# Designing a minibinder against a DUF3291 domain protein

The surface covered by the binder was a patchwork of helices, loops and a little strand, where arginine and lysine lay among aromatic and methionine side chains. It belonged to the DUF3291 domain-containing protein of Pseudoflavitalea sp. G-6-1-2. All structures and binding effects described here were computed, not measured.

Target sequence: MMEFHLAQINIAKMLAPADSPVMAEFMDNLDRINAIADQSEGFVWRLQEEAGNATSVRVYNDDFILVNMSVWTNADTLHQFTYQTAHSDIMRKRRQWFEKMQQMHMVLWYIPAGTTPSVEEAVARLDHVRQHGDTPYAFGFRSRFTPEQAREYINA

Starting 88-residue minibinder: SIFNLEELENGGNKKAWEVIVEFMMEFDAFPDSEEERKEFERLLKSAVENGDIEAFAKFAGVDLSNPNQLASLKSVLAELKQIYEKAQ

Computed backbone of the complex, before any changes:
């Protein structure tokens, strides 16, 4: 019986280069927000590079797109983290740092427990939800698909 | 009131807060000024109470010509309407 974890990616388009004064407060707080996730119930893994974050990861050939990707034991644990942090300074100040996204900017999908997703896989899932809407293969934050529905969808 | 963001953040209706946070996450729709917060509250209330979906969608960045986004927004508004009616 294959156990599943929940993967999540979100992207945001910076208003200025990462090393600019405009982005400085966001970058200074990034370690704190990641530490909150690291300490959260159900947290499994997050994408990070040399500096301990994902700010050097690039998608869509766009140097201004920041990536956040993480893995959680299930949807409830990701949702509880989200509710806990919804009024954080990072969320309340987003428009100081990031453009309003014009397309779907986040996607969720199930992965086999004990594996980690690649950036290439995450982009494919985001492209899928943008094209098809929510399916058990790739879905938004409000969809309540189960691991069993995802398993059945893949095997159909 | 389930449309007052400050009340929700400070322990108001839990279900309403969760639905609104889920919406804001899905559509990148967090208001980041006092003016935007008040407008969010006003337009959301009108969308739920009066069905004035177009103004709220434009404000929040929901593309009503996209059937998936329209369905998602309708689901949010229907859920909030149910919560609102229970609170009466």
């Amino acid at each position: 019986m294959m156990e599943f974890h929940l993967a999540q990616i979100n992207i945001a388009k910076m208003l200025a280069p990462a090393d600019s004064p405009v982005m400085a407060e966001f970058m200074d707080n990034l370690d704190r927000i990641n530490a909150i996730a690291d300490q959260s119930e159900g947290f499994v893994w997050r994408l990070q590079e040399e500096a301990g974050n994902a700010t050097s990861v690039r998608v869509y050939n766009d140097d201004f797109i920041l990536v956040n990707m993480s893995v959680w034991t299930n949807a409830d644990t990701l949702h509880q983290f989200t509710y806990q942090t919804a009024h954080s300074d990072i969320m309340r100040k987003r428009r100081q740092w990031f453009e309003k996204m014009q397309q779907m900017h986040m996607v969720l999908w199930y992965i086999p427990a004990g594996t980690t997703p690649s950036v290439e896989e995450a982009v494919a899932r985001l492209d899928h939800v943008r094209q098809h809407g929510d399916t058990p293969y790739a879905f938004g934050f409000r969809s309540r698909f189960t691991p069993e529905q995802a398993r059945e969808y893949i095997n159909a | 009131s389930i449309f007052n963001l400050e009340e929700l953040e400070n322990g108001g209706n839990k279900k309403a807060w969760e639905v609104i946070v889920e919406f804001m996450m899905e559509f990148d729709a967090f208001p980041d000024s006092e003016e935007e917060r008040k407008e969010f509250e006003r337009l959301l209330k009108s969308a739920v109470e009066n069905g004035d979906i177009e103004a709220f969608a434009k404000f929040a960045g929901v593309d009503l010509s996209n059937p998936n986004q329209l369905a998602s927004l309708k689901s949010v508004l229907a859920e909030l309407k149910q919560i609102y009616e229970k609170a009466q």

The binder's second helix lay against target Tyr83, the following loop met target Arg94, Arg95 and Lys100, and the fifth helix reached target Gly133 and Arg142. Each mutant was built on and compared with the current lead, initially this design.

1. The first mutant combined Glu18Arg, Phe27Val, Asp28His and Val76Ala. Predicted call: greatly reduced binding. Binder Asp28 had formed salt bridges with target Arg94 and Arg95; histidine, usually uncharged, made hydrogen bonds but neither bridge. The other replacements loosened or removed contacts with target Tyr83, Lys100 and Arg142, so no single change could be blamed.

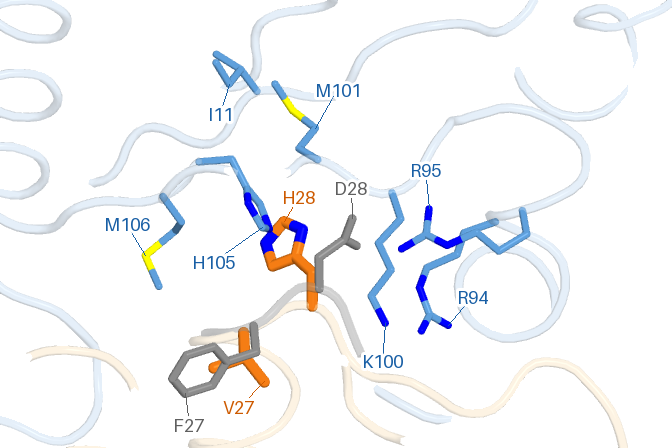
Asp28His and Phe27Val, with old side chains gray and new ones orange, beside target residues in blue, including Arg94, Arg95, Lys100 and His105. Here and below, any dashes link polar atoms that lie close in one sampled model; the text goes by what most predictions agree on, which may be fewer bonds.

2. Val19Glu, Glu22Met, Asp28Val and Ser75Gln — computed call: far worse. Binder Met22 lacked glutamate's hydrogen bond to target Tyr83 and its salt bridges to target Arg142 and Arg144, while binder Val28 gave up the bridges to target Arg94 and Arg95. New charge pairs, including binder Glu19 with target Arg142, apparently could not compensate.

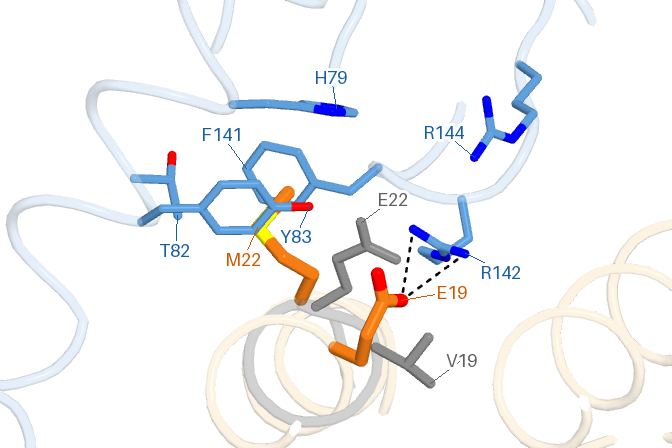
Glu22Met and Val19Glu near target His79, Tyr83, Phe141, Arg142 and Arg144.

3. The thing to know about Ala60Gln was that it left the predicted interaction essentially alone. This binder position, in the fourth helix, hydrogen-bonded to target Lys100 through its backbone, which glutamine could do as well as alanine.

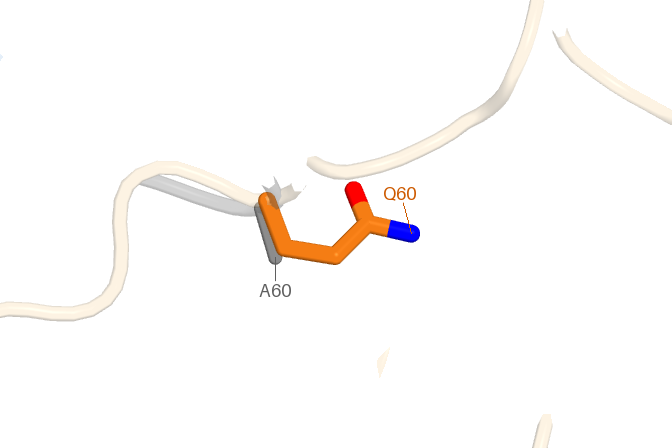
Ala60Gln, with no target residue near enough to draw.

4. Next came Gln69His, in the fifth helix. Predicted call: no real effect on binding. Glutamine had only grazed target Met104, and histidine rested against it, but that closer contact brought no evident benefit.

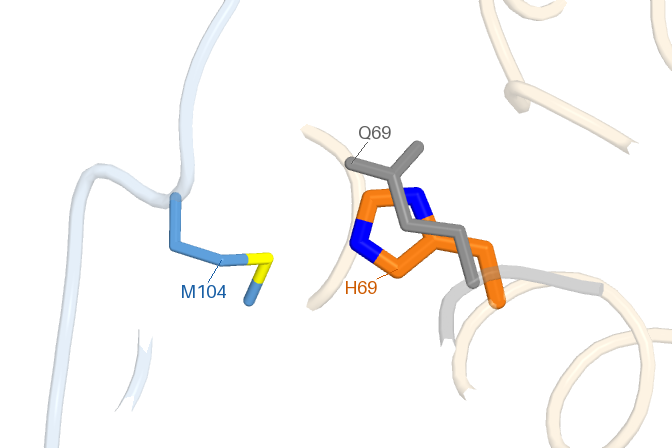
Gln69His beside target Met104.

5. Ala60Gly — modelled call: no appreciable difference. The backbone hydrogen bond to target Lys100 survived even without a side chain. Together with the glutamine result, this suggested that alanine's methyl group contributed little.

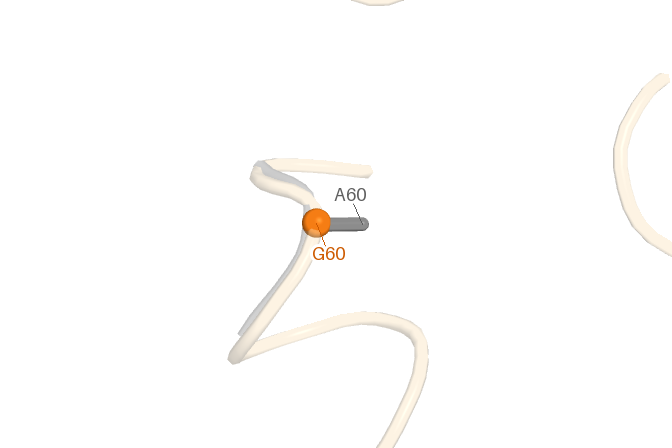
Ala60Gly, with no target residue within drawing distance.

6. The thing to know about Glu9Tyr, in the first helix, was that predicted binding stayed about level. Tyrosine lay against target His87 as glutamate had. Binder Glu6 and Trp17 gained contacts, while binder Asp32 lost its hydrogen bond to the backbone of target Arg95. The starting design remained the current lead.

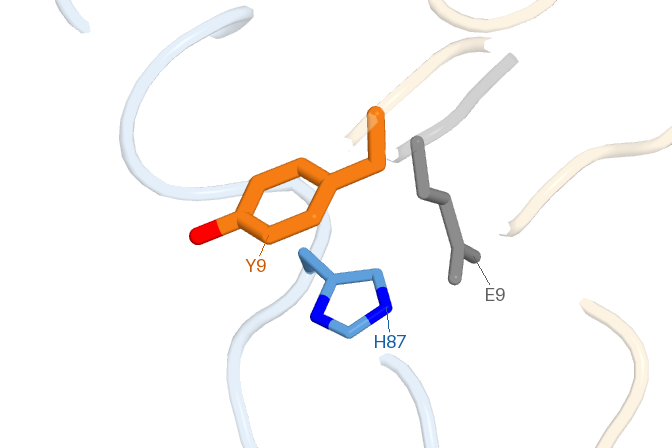
Glu9Tyr beside target His87.

7. Met24Ala, Glu35Lys, Asn68Phe and Gln69Thr were tried together. Predicted call: enhanced binding. Binder Asn68 had touched target Gly133, and the larger phenylalanine ring covered target His132 too. Binder positions 24 and 35 made no lasting target contact, and Thr69 only brushed target Met104. Extra buried surface was a plausible explanation, though no replacement was tested alone. All four entered the current lead.

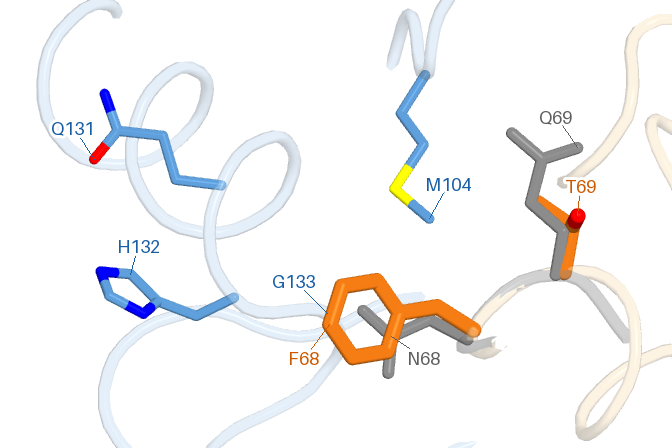
Asn68Phe and Gln69Thr with target Met104, Gln131, His132 and Gly133.

8. Thr69Arg — predicted call: better. Arginine settled against target Met104, which threonine had scarcely reached. Histidine had also met that methionine, without benefit, in an earlier background, so arginine's length or charge may have mattered more than contact alone. This mutant became the current lead.

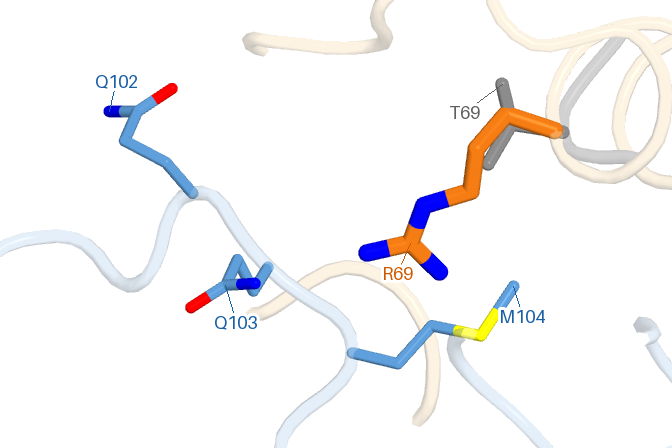
Thr69Arg with target Gln102, Gln103 and Met104.

9. The point about Arg42Lys with Glu79Asp was that the modelled interaction hardly changed. Both replacements preserved charge. Binder position 42 stayed off the interface, and binder Asp79, although shorter than glutamate, still formed the salt bridge with target Arg142. The pair was not kept.

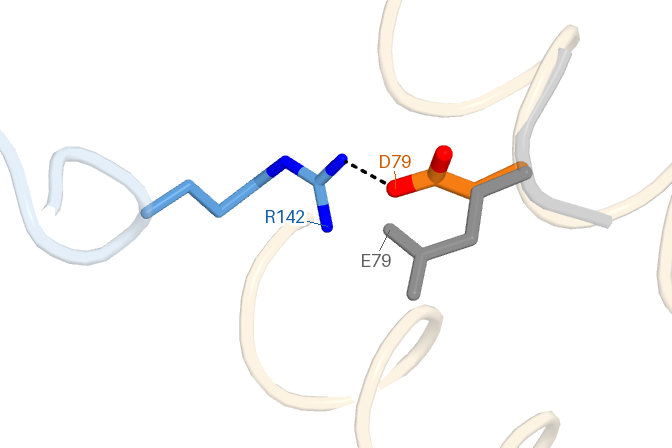
Glu79Asp beside target Arg142.

10. This mutant carried Glu9Gln, Asp28Phe, Phe30Leu and Arg69Glu. Predicted call: much weaker binding. The binder sat differently on the target. Its position 28 lost the salt bridges to target Arg94 and Arg95, position 30 left target Met91 for Arg142, and position 69 left target Met104 and brought a negative charge near target Asp76. So broad a rearrangement obscured each replacement's share.

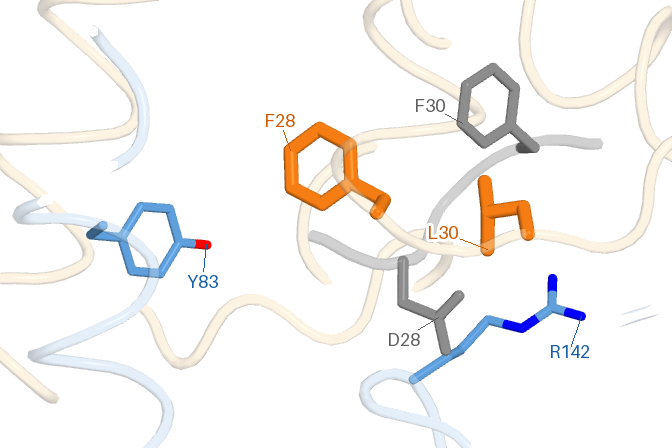
Asp28Phe and Phe30Leu with target Tyr83 and Arg142, the old binder superimposed on the new pose.

11. Glu22Gln, Ala29Lys, Asp32Glu and Ser75Pro — computed call: worse. Neutral Gln22 on the binder lost the salt bridge to target Arg142, and binder Pro75 lost serine's hydrogen bond to the same residue. Proline may also have strained the fifth helix. The binder shifted, and new bridges from its Glu32 to target Arg94 and Arg95 seemingly fell short of repaying these losses.

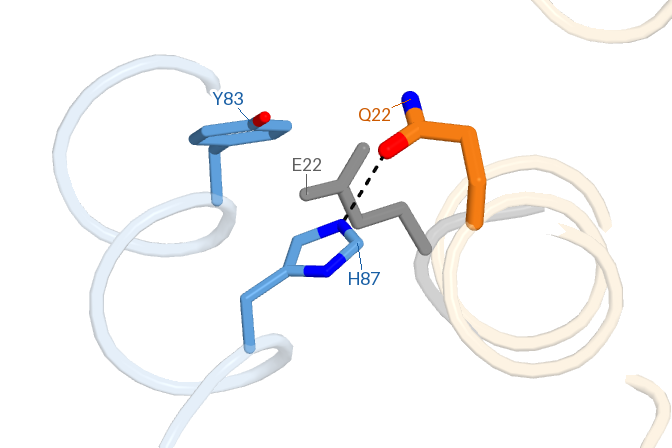
Glu22Gln with target Tyr83 and His87, the old binder superimposed on the new pose.

12. The thing to know about Lys45Gln was that it left predicted binding much as it was. Neither side chain at this third-helix position engaged the target consistently, which probably explained why removing the charge mattered so little.

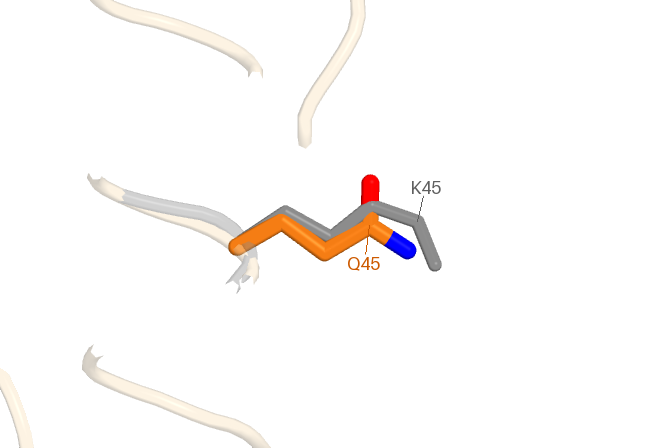
Lys45Gln, with no target residue close enough to show.

13. Arg37Ala was paired with Glu79Asp. Predicted call: enhanced binding. Alanine removed a positive charge from the binder's third helix near target Arg92, while binder Asp79 kept the bridge to target Arg142. Binder Glu9 also exchanged its contact with target His87 for hydrogen bonds to target Ser88. Since Glu79Asp had made no difference alongside Arg42Lys, relief of repulsion seemed the likelier cause. Both replacements joined the current lead.

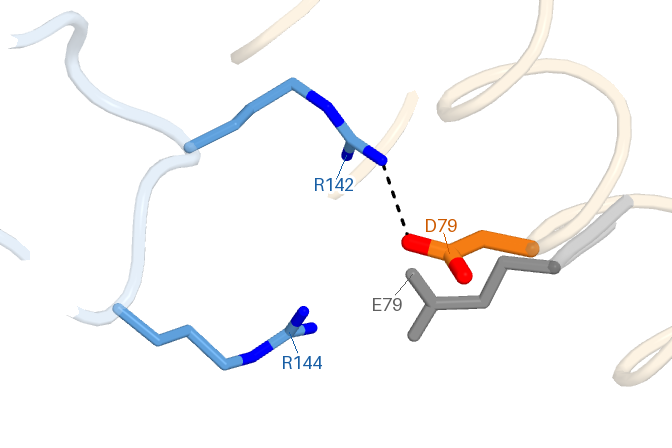
Glu79Asp with target Arg142 and Arg144.

14. Val19Met, Phe30Trp, Ala60Trp and Ser75Asp — modelled call: worse. Binder Trp30 touched target Ser88, Met91 and Arg92, as phenylalanine did in the current lead, and binder Trp60 kept the backbone bond to target Lys100. Binder Met19 remained peripheral, while binder Asp75 traded a hydrogen bond with target Arg142 for a salt bridge. These contacts did not explain the decline.

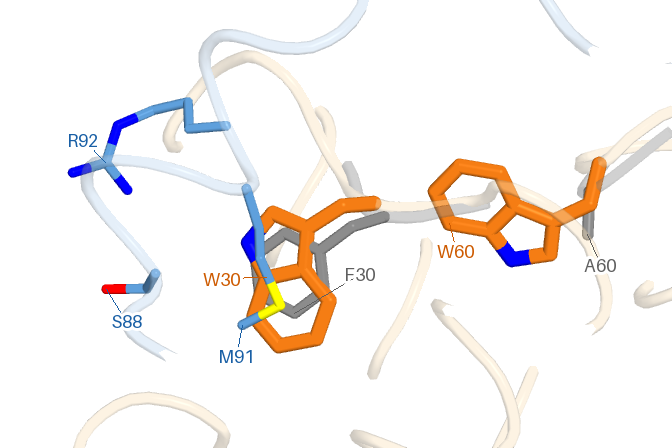
Phe30Trp and Ala60Trp, shown with target Ser88, Met91 and Arg92.

15. The point about Val19Asp, Phe30Asn, Gly61Trp and Arg69Val was that they sharply weakened the predicted interaction. The binder's small, polar Asn30 lost the ring's packing against target Ser88, Met91 and Arg92. Binder Val69 lost both the contact with target Met104 and a hydrogen bond that arginine by then made to the backbone of target Gln103. Those losses apparently outweighed a bridge from binder Asp19 to target Arg142 and contacts from binder Trp61 to target Arg95 and Lys100.

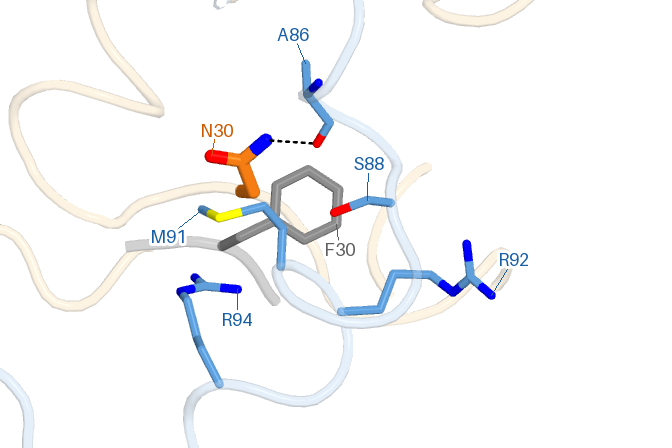
Phe30Asn with target Ala86, Ser88, Met91, Arg92 and Arg94.

The best design overall was mutant 13, which differed from the start by Met24Ala, Glu35Lys, Arg37Ala, Asn68Phe, Gln69Arg and Glu79Asp. Its interface was modelled with confidence, and it was predicted to bind far better than the starting design.

Final sequence: SIFNLEELENGGNKKAWEVIVEFAMEFDAFPDSEKEAKEFERLLKSAVENGDIEAFAKFAGVDLSNPFRLASLKSVLADLKQIYEKAQ

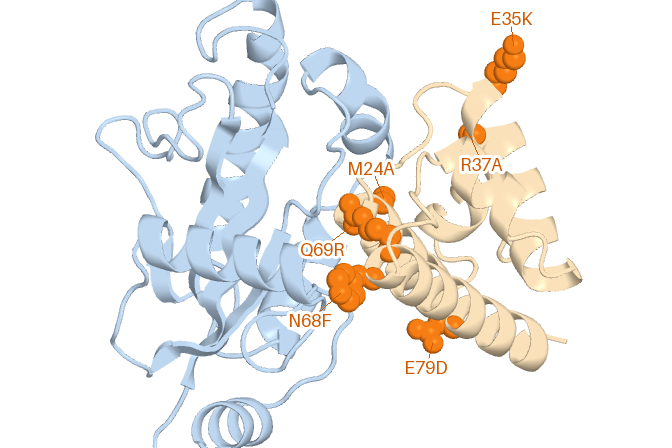
The whole final complex, with the target pale blue, the binder pale orange and side chains that differ from the start as orange spheres.

The predictions favored acidic binder side chains facing the target's arginines: Asp28 toward target Arg94 and Arg95, and Glu22 plus either acid at position 79 toward target Arg142. The best design also retained nonpolar packing, with binder Val21 on target Tyr83, binder Met25 on target Met106 and Phe141, and binder Phe30 on target Met91. In the binder's fifth helix, Arg69 against target Met104 was the only gain isolated to one replacement; support for an aromatic ring at 68 and a hydrogen-bonding serine at 75 came from combined changes.

With the same caution about combinations, the predictions argued against removing the binder's negative charge at 22 or 28, replacing its Phe30, putting proline at 75, or leaving a positive charge near target Arg92. Salt bridges added elsewhere did not rescue mutants that had lost the central contacts.